# Fitting a minibinder to the molybdopterin synthase catalytic subunit

An exposed strand edge needs backbone hydrogen bonds, while a neighboring helix that mixes carboxylates with isoleucines needs both polar partners and nonpolar cover. This site on the molybdopterin synthase catalytic subunit from Fulvivirga posed both problems to a 74-residue minibinder.

Target sequence: MIKITELPLSPEDVMSTVYDNDAGAVNVYVGTAKVYNQDKKVVRLEYEVDIDQAIEVIEKIIEEMKDKWPVHHVTIHHRSGVLTLGEVEVVIAVSAIEAKESFAACEYAVEALRKADVIKKNEIYAEGEELHK

Starting binder sequence: GSSSRVRDVLAFSFKDDEELARKALKLLSANPKFKGIDFEVKQSKSTGKWFLIASSDKDLSDVMKEFEAILKSL

Predicted structure:
């Protein structure tokens, strides 16, 4: 399951989507907005996203996870639009038979989503200057 | 200022099962609780997998729960 939303994310909701009677483990990654970047205070984050492209890329990541590990369910929810500090940017939940696979698959998803760069993050600093990425 | 609608988009994978994706679309679209929600079945160009996509200016949490209920019934 994939969700891209301008609404606040709920890690509890994401976690609930991956429960399975045959799963022995669930791993949940919660990415939050940083307060500082290189000693500059971040006041808000803005995400630019091509929704159709983002869904295609995230679906490919999920299929790669299922090819590499015997995972049961994978859900990825990502924020779009404007975030304030401390808000949840992304939630990834993975269920698998064993803990080792849930950890490995979850770590893969975090790194793959970062590398894909399909949801472009803009950090806005207190000086009013905008840094891309 | 300018009005921005809240956008919420869900995508559910049906793998290679186009028929199941279109059945789920029909069930969700027929539910009057979800009036005004855009439902669409798409095939991924990169993987060939079928999805159901729901999009709205409203929170889609109830659509997510109804989808899970549909899957359990199948």
């Amino acid at each position: 399951m994939i969700k891209i939303t301008e609404l606040p994310l709920s890690p509890e909701d994401v976690m609930s989507t991956v429960y399975d009677n045959d799963a022995g483990a669930v791993n949940v990654y919660v990415g939050t907005a940083k307060v500082y970047n290189q000693d500059k205070k971040v006041v808000r984050l803005e995400y630019e996203v091509d929704i159709d492209q983002a869904i295609e890329v995230i679906e490919k990541i999920i299929e790669e996870m299922k090819d590499k590990w015997p995972v049961h369910h994978v859900t990825i929810h990502h924020r779009s639009g404007v975030l304030t500090l401390g808000e949840v940017e992304v939630v990834i939940a993975v269920s698998a038979i064993e803990a080792k696979e849930s950890f490995a698959a979850c770590e893969y998803a975090v790194e793959a989503l970062r590398k894909a760069d399909v949801i472009k993050k803009n950090e806005i600093y207190a000086e009013g200057e905008e840094l891309h990425k | 200022g300018s009005s921005s609608r809240v956008r919420d988009v869900l995508a559910f994978s049906f793998k290679d099962d186009e028929e199941l994706a279109r059945k789920a679309l029909k069930l969700l679209s027929a539910n009057p609780k979800f009036k005004g929600i855009d439902f669409e079945v798409k095939q991924s160009k990169s993987t060939g997998k079928w999805f159901l996509i729901a999009s709205s200016d409203k929170d889609l949490s109830d659509v997510m729960k109804e989808f899970e209920a549909i899957l359990k019934s199948l």

Every structure and every effect on binding described here came from calculation, not experiment.

In the starting model, binder Arg7, Val9 and Ala11, in the first strand, paired through their backbones with target Glu6, Ile4 and Ile2. The binder's second and third strands and their connecting loop faced the acidic helix, and its second helix lay against target Met1. Each design was made from, and compared with, the best sequence so far, called the template.

## Lysine 49 to leucine

Swapping lysine 49 to leucine left predicted binding about the same, and the template kept lysine. Both side chains rested against target Glu63 from the binder's third strand. Lysine had formed no salt bridge there, which may explain why its charge was dispensable.

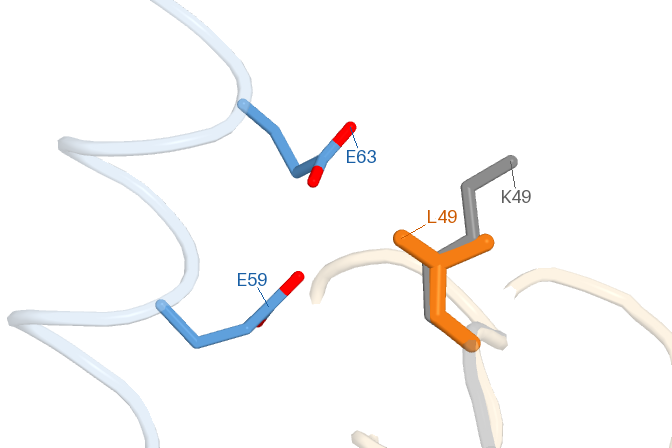
Lysine 49 to leucine near target Glu59 and Glu63, with the old side chain gray, the new one orange and target residues blue. Only one of the repeated predictions is pictured each time, with dashes for its possible hydrogen bonds; the discussion ignores those that don't recur across predictions.

## Serine 44 to arginine

The calculation strongly disfavored serine 44 to arginine. Serine, in the second strand, had hydrogen-bonded to target Glu56. Arginine bonded to that residue's backbone, lay against target Glu59 and formed a salt bridge with Glu63, but binder Thr47 lost its hydrogen bond and packing with Glu59. The long side chain apparently displaced a useful neighbor despite its complementary charge.

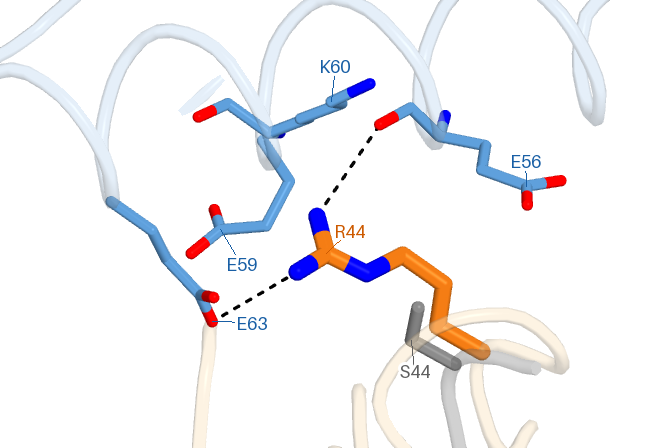
Serine 44 to arginine, with target Glu56, Glu59, Lys60 and Glu63.

## Leucine 10 to phenylalanine

Predicted binding was weaker after changing leucine 10 to phenylalanine. This first-strand side chain shifted its contact from target Lys3 to Met1, while binder Phe12 and Met64 both lost their packing against Met1. The ring probably competed for a surface that was already covered.

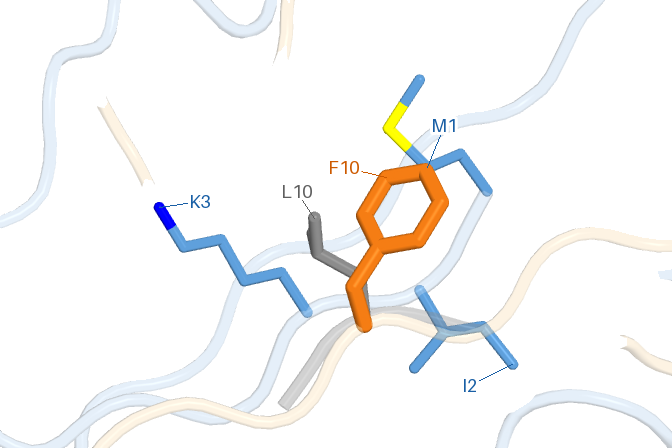
Leucine 10 to phenylalanine beside target Met1, Ile2 and Lys3.

## Alanine 11 to valine, serine 44 to alanine, methionine 64 to glycine

Together, alanine 11 to valine, serine 44 to alanine and methionine 64 to glycine were predicted to weaken binding. Valine added packing against target Ile2, but alanine could not hydrogen-bond to Glu56, and glycine gave up the second helix's contacts with target Met1, Thr17 and His77. Binder Phe12 also lost target Met1, and binder Thr47 lost Glu59. The cost could not be assigned to one swap.

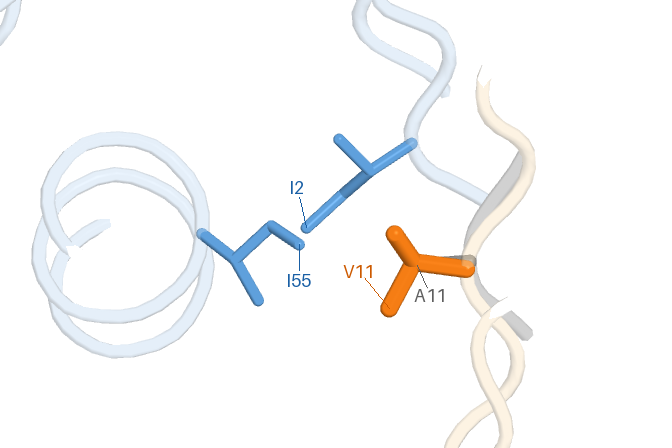
Alanine 11 to valine, with target Ile2 and Ile55.

## Phenylalanine 51 to leucine

Changing phenylalanine 51 to leucine was predicted to strengthen binding, and this design became the template. Either residue lay against target Glu59 from the third strand, so the contacts did not explain the gain. A smaller aliphatic side chain may simply have fitted more easily against the helix.

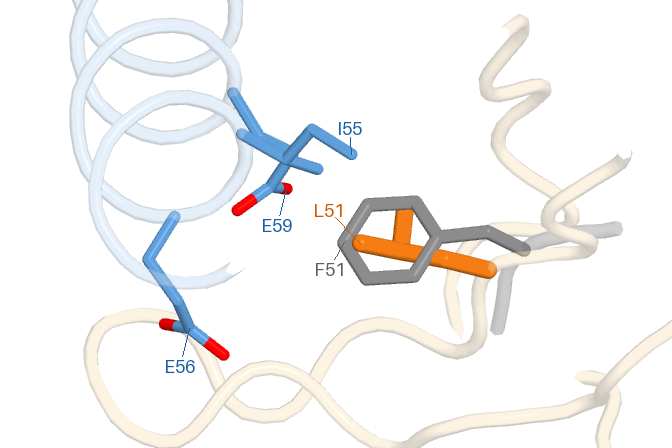
Phenylalanine 51 to leucine near target Ile55, Glu56 and Glu59.

## Aspartate 8 to tyrosine, aspartate 59 to glutamate, glutamate 68 to aspartate

With aspartate 8 to tyrosine, aspartate 59 to glutamate and glutamate 68 to aspartate, predicted binding was much weaker. Tyrosine traded the first strand's salt bridge with target Lys3 for packing against Thr5 and Leu7. The binder's new Glu59, in a loop, paired with Lys3 instead, while its shorter Asp68 only grazed target Met1. Binder Arg7 also lost a hydrogen bond to target Thr5, and binder Lys42 its salt bridge with Asp52, suggesting a disturbance too broad for a replacement ion pair to offset.

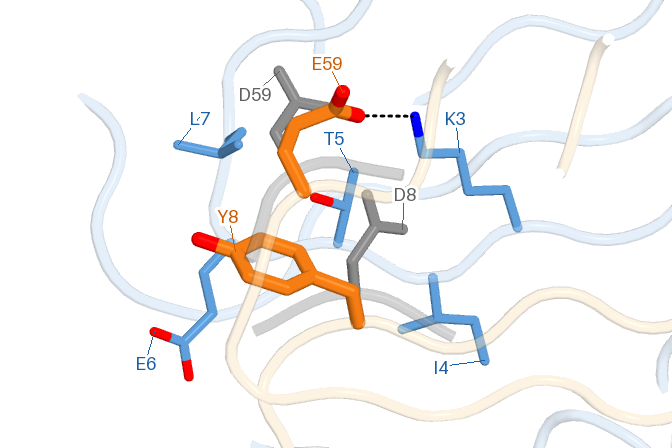
Aspartate 8 to tyrosine and aspartate 59 to glutamate, with target Lys3 through Leu7.

## Valine 6 to proline, methionine 64 to lysine, glutamate 68 to methionine

The design combining valine 6 to proline, methionine 64 to lysine and glutamate 68 to methionine was disfavored by the calculation. Binder position 6, in a loop, stayed at the fringe of target Glu6. Lysine kept contact with target Met1 but lost His77, and the new methionine scarcely reached Met1, where glutamate had packed. Looser seating of the second helix was a plausible cause.

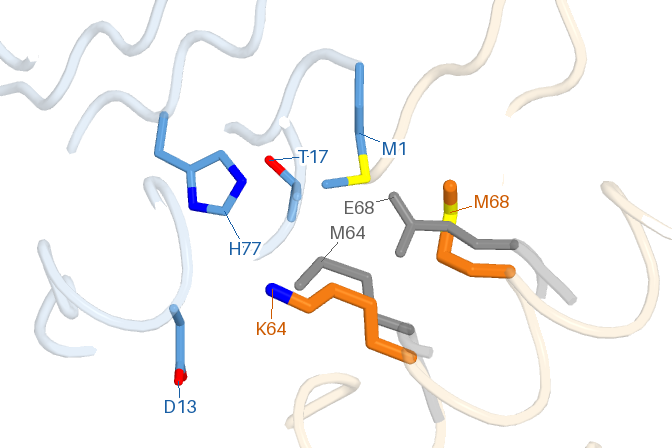
Methionine 64 to lysine and glutamate 68 to methionine, with target Met1, Asp13, Thr17 and His77.

## Aspartate 8 to histidine, lysine 42 to asparagine, serine 44 to asparagine

Swapping aspartate 8 to histidine, lysine 42 to asparagine and serine 44 to asparagine was predicted to weaken binding greatly. Histidine left target Lys3 for Thr5 and Leu7, and binder Asn42, in the second strand, found no lasting partner where lysine had paired with target Asp52. Binder Asn44 still hydrogen-bonded to the acidic helix. Neutral polar groups seemed poor replacements for the ion pairs, although binder Arg7, Ile53 and Ser61 lost contacts too.

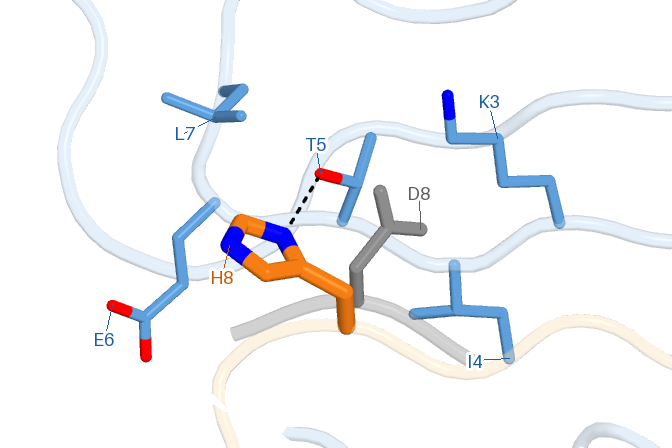
Aspartate 8 to histidine alongside target Lys3 through Leu7.

## Lysine 42 to aspartate, serine 44 to lysine, isoleucine 53 to arginine

Predicted binding was far weaker with lysine 42 to aspartate, serine 44 to lysine and isoleucine 53 to arginine. The salt bridge to target Asp52 passed from binder position 42 to the third-strand arginine, which also kept contact with target Ile55. Binder Lys44 leaned on target Glu56 without serine's hydrogen bonds to Glu56 and Glu59. Their loss may have contributed, though no swap was isolated.

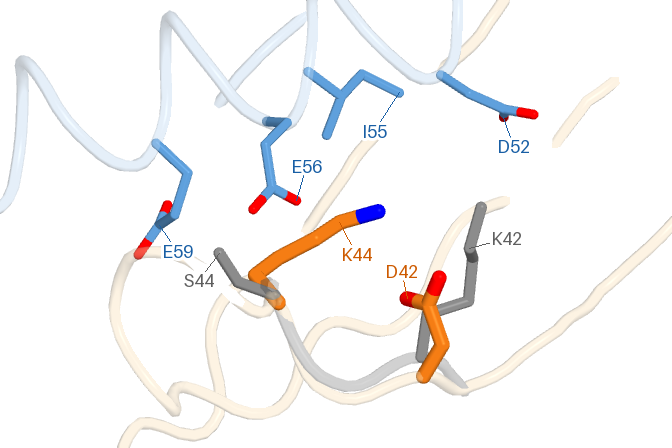
Serine 44 to lysine and lysine 42 to aspartate, with target Asp52, Ile55, Glu56 and Glu59.

## Alanine 11 to tryptophan, serine 46 to asparagine, threonine 47 to asparagine

The combination of alanine 11 to tryptophan, serine 46 to asparagine and threonine 47 to asparagine was heavily disfavored by the calculation. Tryptophan extended alanine's contacts to target Ile4, Ile58 and Glu59. In the binder's loop, however, Asn46 lost the side-chain bond to target Glu56, and Asn47 only brushed the helix that threonine had held. Binder Asp8 also lost its salt bridge. Extra nonpolar contact apparently could not repay the disrupted polar network.

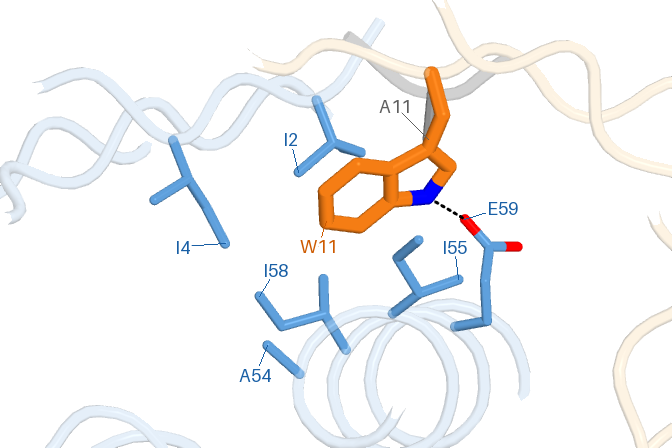
Alanine 11 to tryptophan among target Ile2, Ile4, Ile55, Ile58 and Glu59.

## Serine 13 to arginine

The calculation favored serine 13 to arginine, which joined the template. From the first strand, serine had hardly reached target Glu63. Arginine formed salt bridges with Glu59 and Glu63 and lay along Ile62. Its reach and charge seemed to outweigh both the nearby positive charge of target Lys66 and losses elsewhere, including the pairing of binder Lys42 with target Asp52.

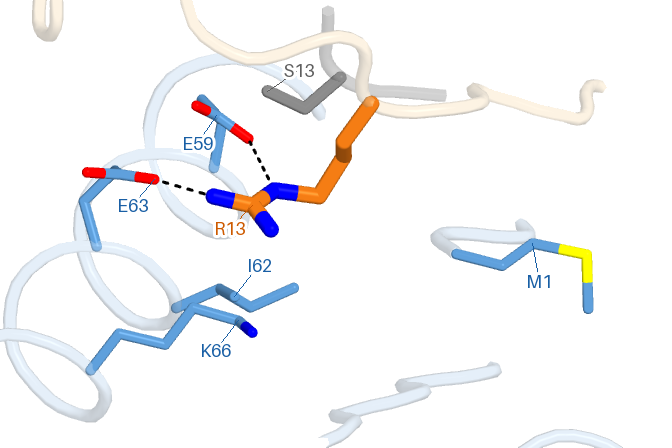
Serine 13 to arginine, with target Glu59, Ile62, Glu63 and Lys66.

## Lysine 65 to leucine

Predicted binding was essentially unchanged by lysine 65 to leucine, and the swap was not kept. On the second helix, lysine had only skimmed target Asp13, and leucine was similarly peripheral to Ser16 and Thr17. Binder Glu68 gained contact with target Met1, to no evident benefit.

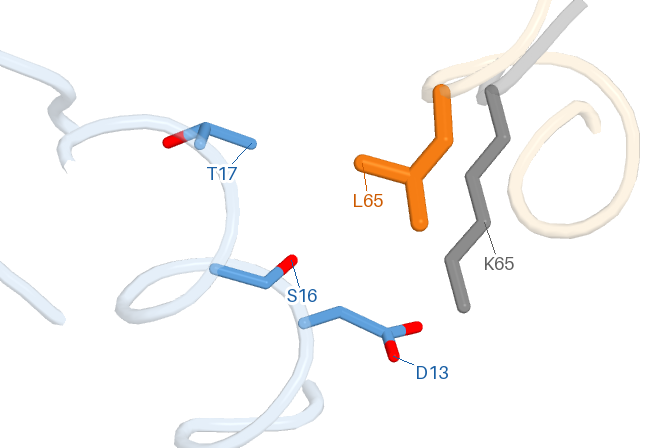
Lysine 65 to leucine near target Asp13, Ser16 and Thr17.

## Alanine 11 to leucine

On its own, alanine 11 to leucine was predicted to weaken binding. Leucine preserved the backbone bond and packing with target Ile2 and added Ile55, so no lost contact accounted for the result. Bulk at this position may have strained the strand pairing.

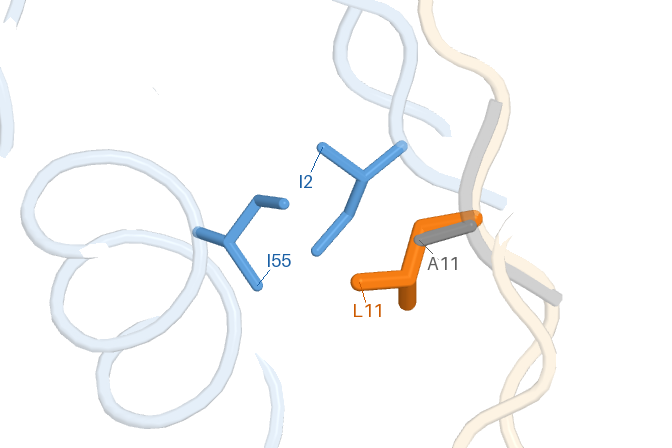
Alanine 11 to leucine beside target Ile2 and Ile55.

## Serine 46 to alanine, phenylalanine 67 to methionine, glutamate 68 to methionine

Predicted binding was stronger with serine 46 to alanine, phenylalanine 67 to methionine and glutamate 68 to methionine, and all three entered the template. Alanine gave up serine's side-chain bonds to target Glu56 but retained the backbone bond and contact with Lys60. Neither residue at binder position 67 steadily touched the target. Binder Met68 settled against target Met1 and Thr17, which glutamate had only grazed, and binder Leu10 also gained Met1. Better nonpolar cover may have helped, but no single swap could be credited.

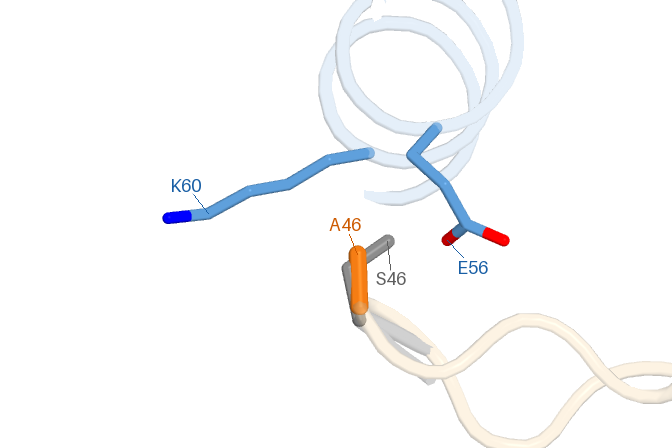
Serine 46 to alanine, with target Glu56 and Lys60.

## Leucine 10 to phenylalanine in the updated template

Repeated in this background, leucine 10 to phenylalanine was again disfavored by the calculation. The ring kept leucine's contacts with target Met1 and Lys3, but binder Asp8 lost its salt bridge to Lys3, and binder Arg7 and Met64 lost packing against target Glu6 and His77, respectively. In both backgrounds, the ring appeared to unsettle its neighbors.

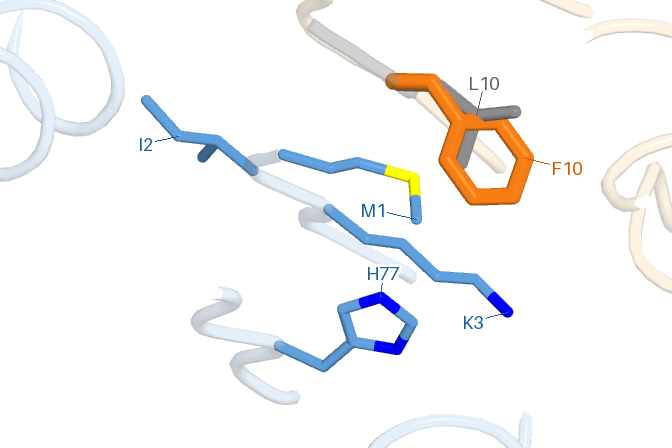
Leucine 10 to phenylalanine, with target Met1, Ile2, Lys3 and His77.

## Phenylalanine 12 to leucine, arginine 13 to asparagine, lysine 45 to alanine

Changing phenylalanine 12 to leucine, arginine 13 to asparagine and lysine 45 to alanine gave weaker predicted binding. Leucine still touched target Met1, and the loop alanine kept a backbone bond to Glu56. Asparagine reduced the salt bridges with target Glu59 and Glu63 to hydrogen bonds and lost Ile62. That was a likely cost, given arginine's earlier gain, although binder Thr47 and Lys65 also lost polar contacts.

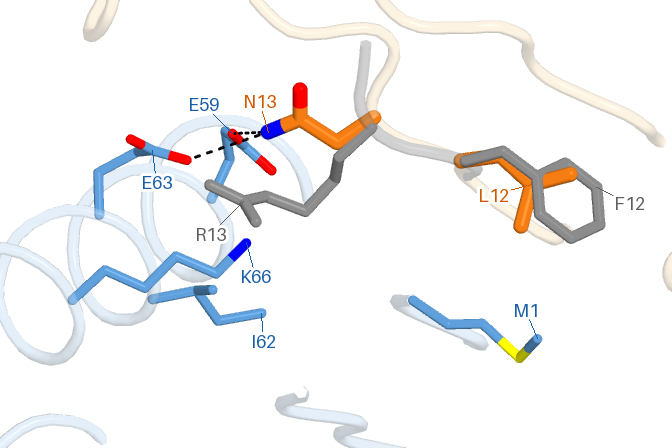
Arginine 13 to asparagine and phenylalanine 12 to leucine, with target Met1, Glu59, Ile62 and Glu63.

## What the target wanted from a binder

The best design carried phenylalanine 51 to leucine, serine 13 to arginine, serine 46 to alanine, phenylalanine 67 to methionine and glutamate 68 to methionine. Its predicted binding was far stronger than that of the starting binder, and its interface was modelled with confidence.

Final binder sequence: GSSSRVRDVLAFRFKDDEELARKALKLLSANPKFKGIDFEVKQSKATGKWLLIASSDKDLSDVMKEMMAILKSL

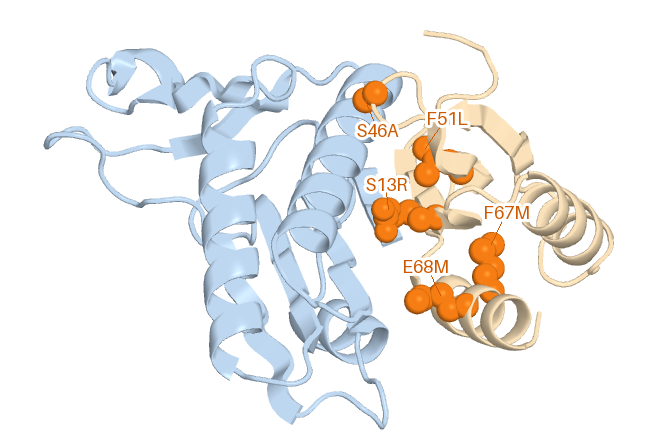
The final complex, with the target pale blue, the binder pale orange and side chains that differ from the start as orange spheres.

The predictions favored a binder strand paired with the target through positions 7, 9 and 11, with aspartate at 8 facing target Lys3, leucine at 10 and a small alanine at 11. Against the acidic helix, they favored a long cation at binder position 13 and leucine over phenylalanine at 51. The best design also retained small hydroxyl side chains at 44 and 47, whereas 46 could do without one. Methionines at binder positions 64 and 68 covered target Met1, Thr17 and His77, although these positions changed only in combinations, and Met68 also appeared in a disfavored design lacking Met64.

The calculation disfavored phenylalanine at binder position 10 and every design that enlarged Ala11 or replaced Asp8, Lys42, Ser44, Thr47 or Met64, though much of that evidence came from grouped swaps. Added positive charge was favored at 13, where it reached carboxylates from a nearly idle position, and disfavored at 44, where a small residue already took part in the hydrogen-bond network.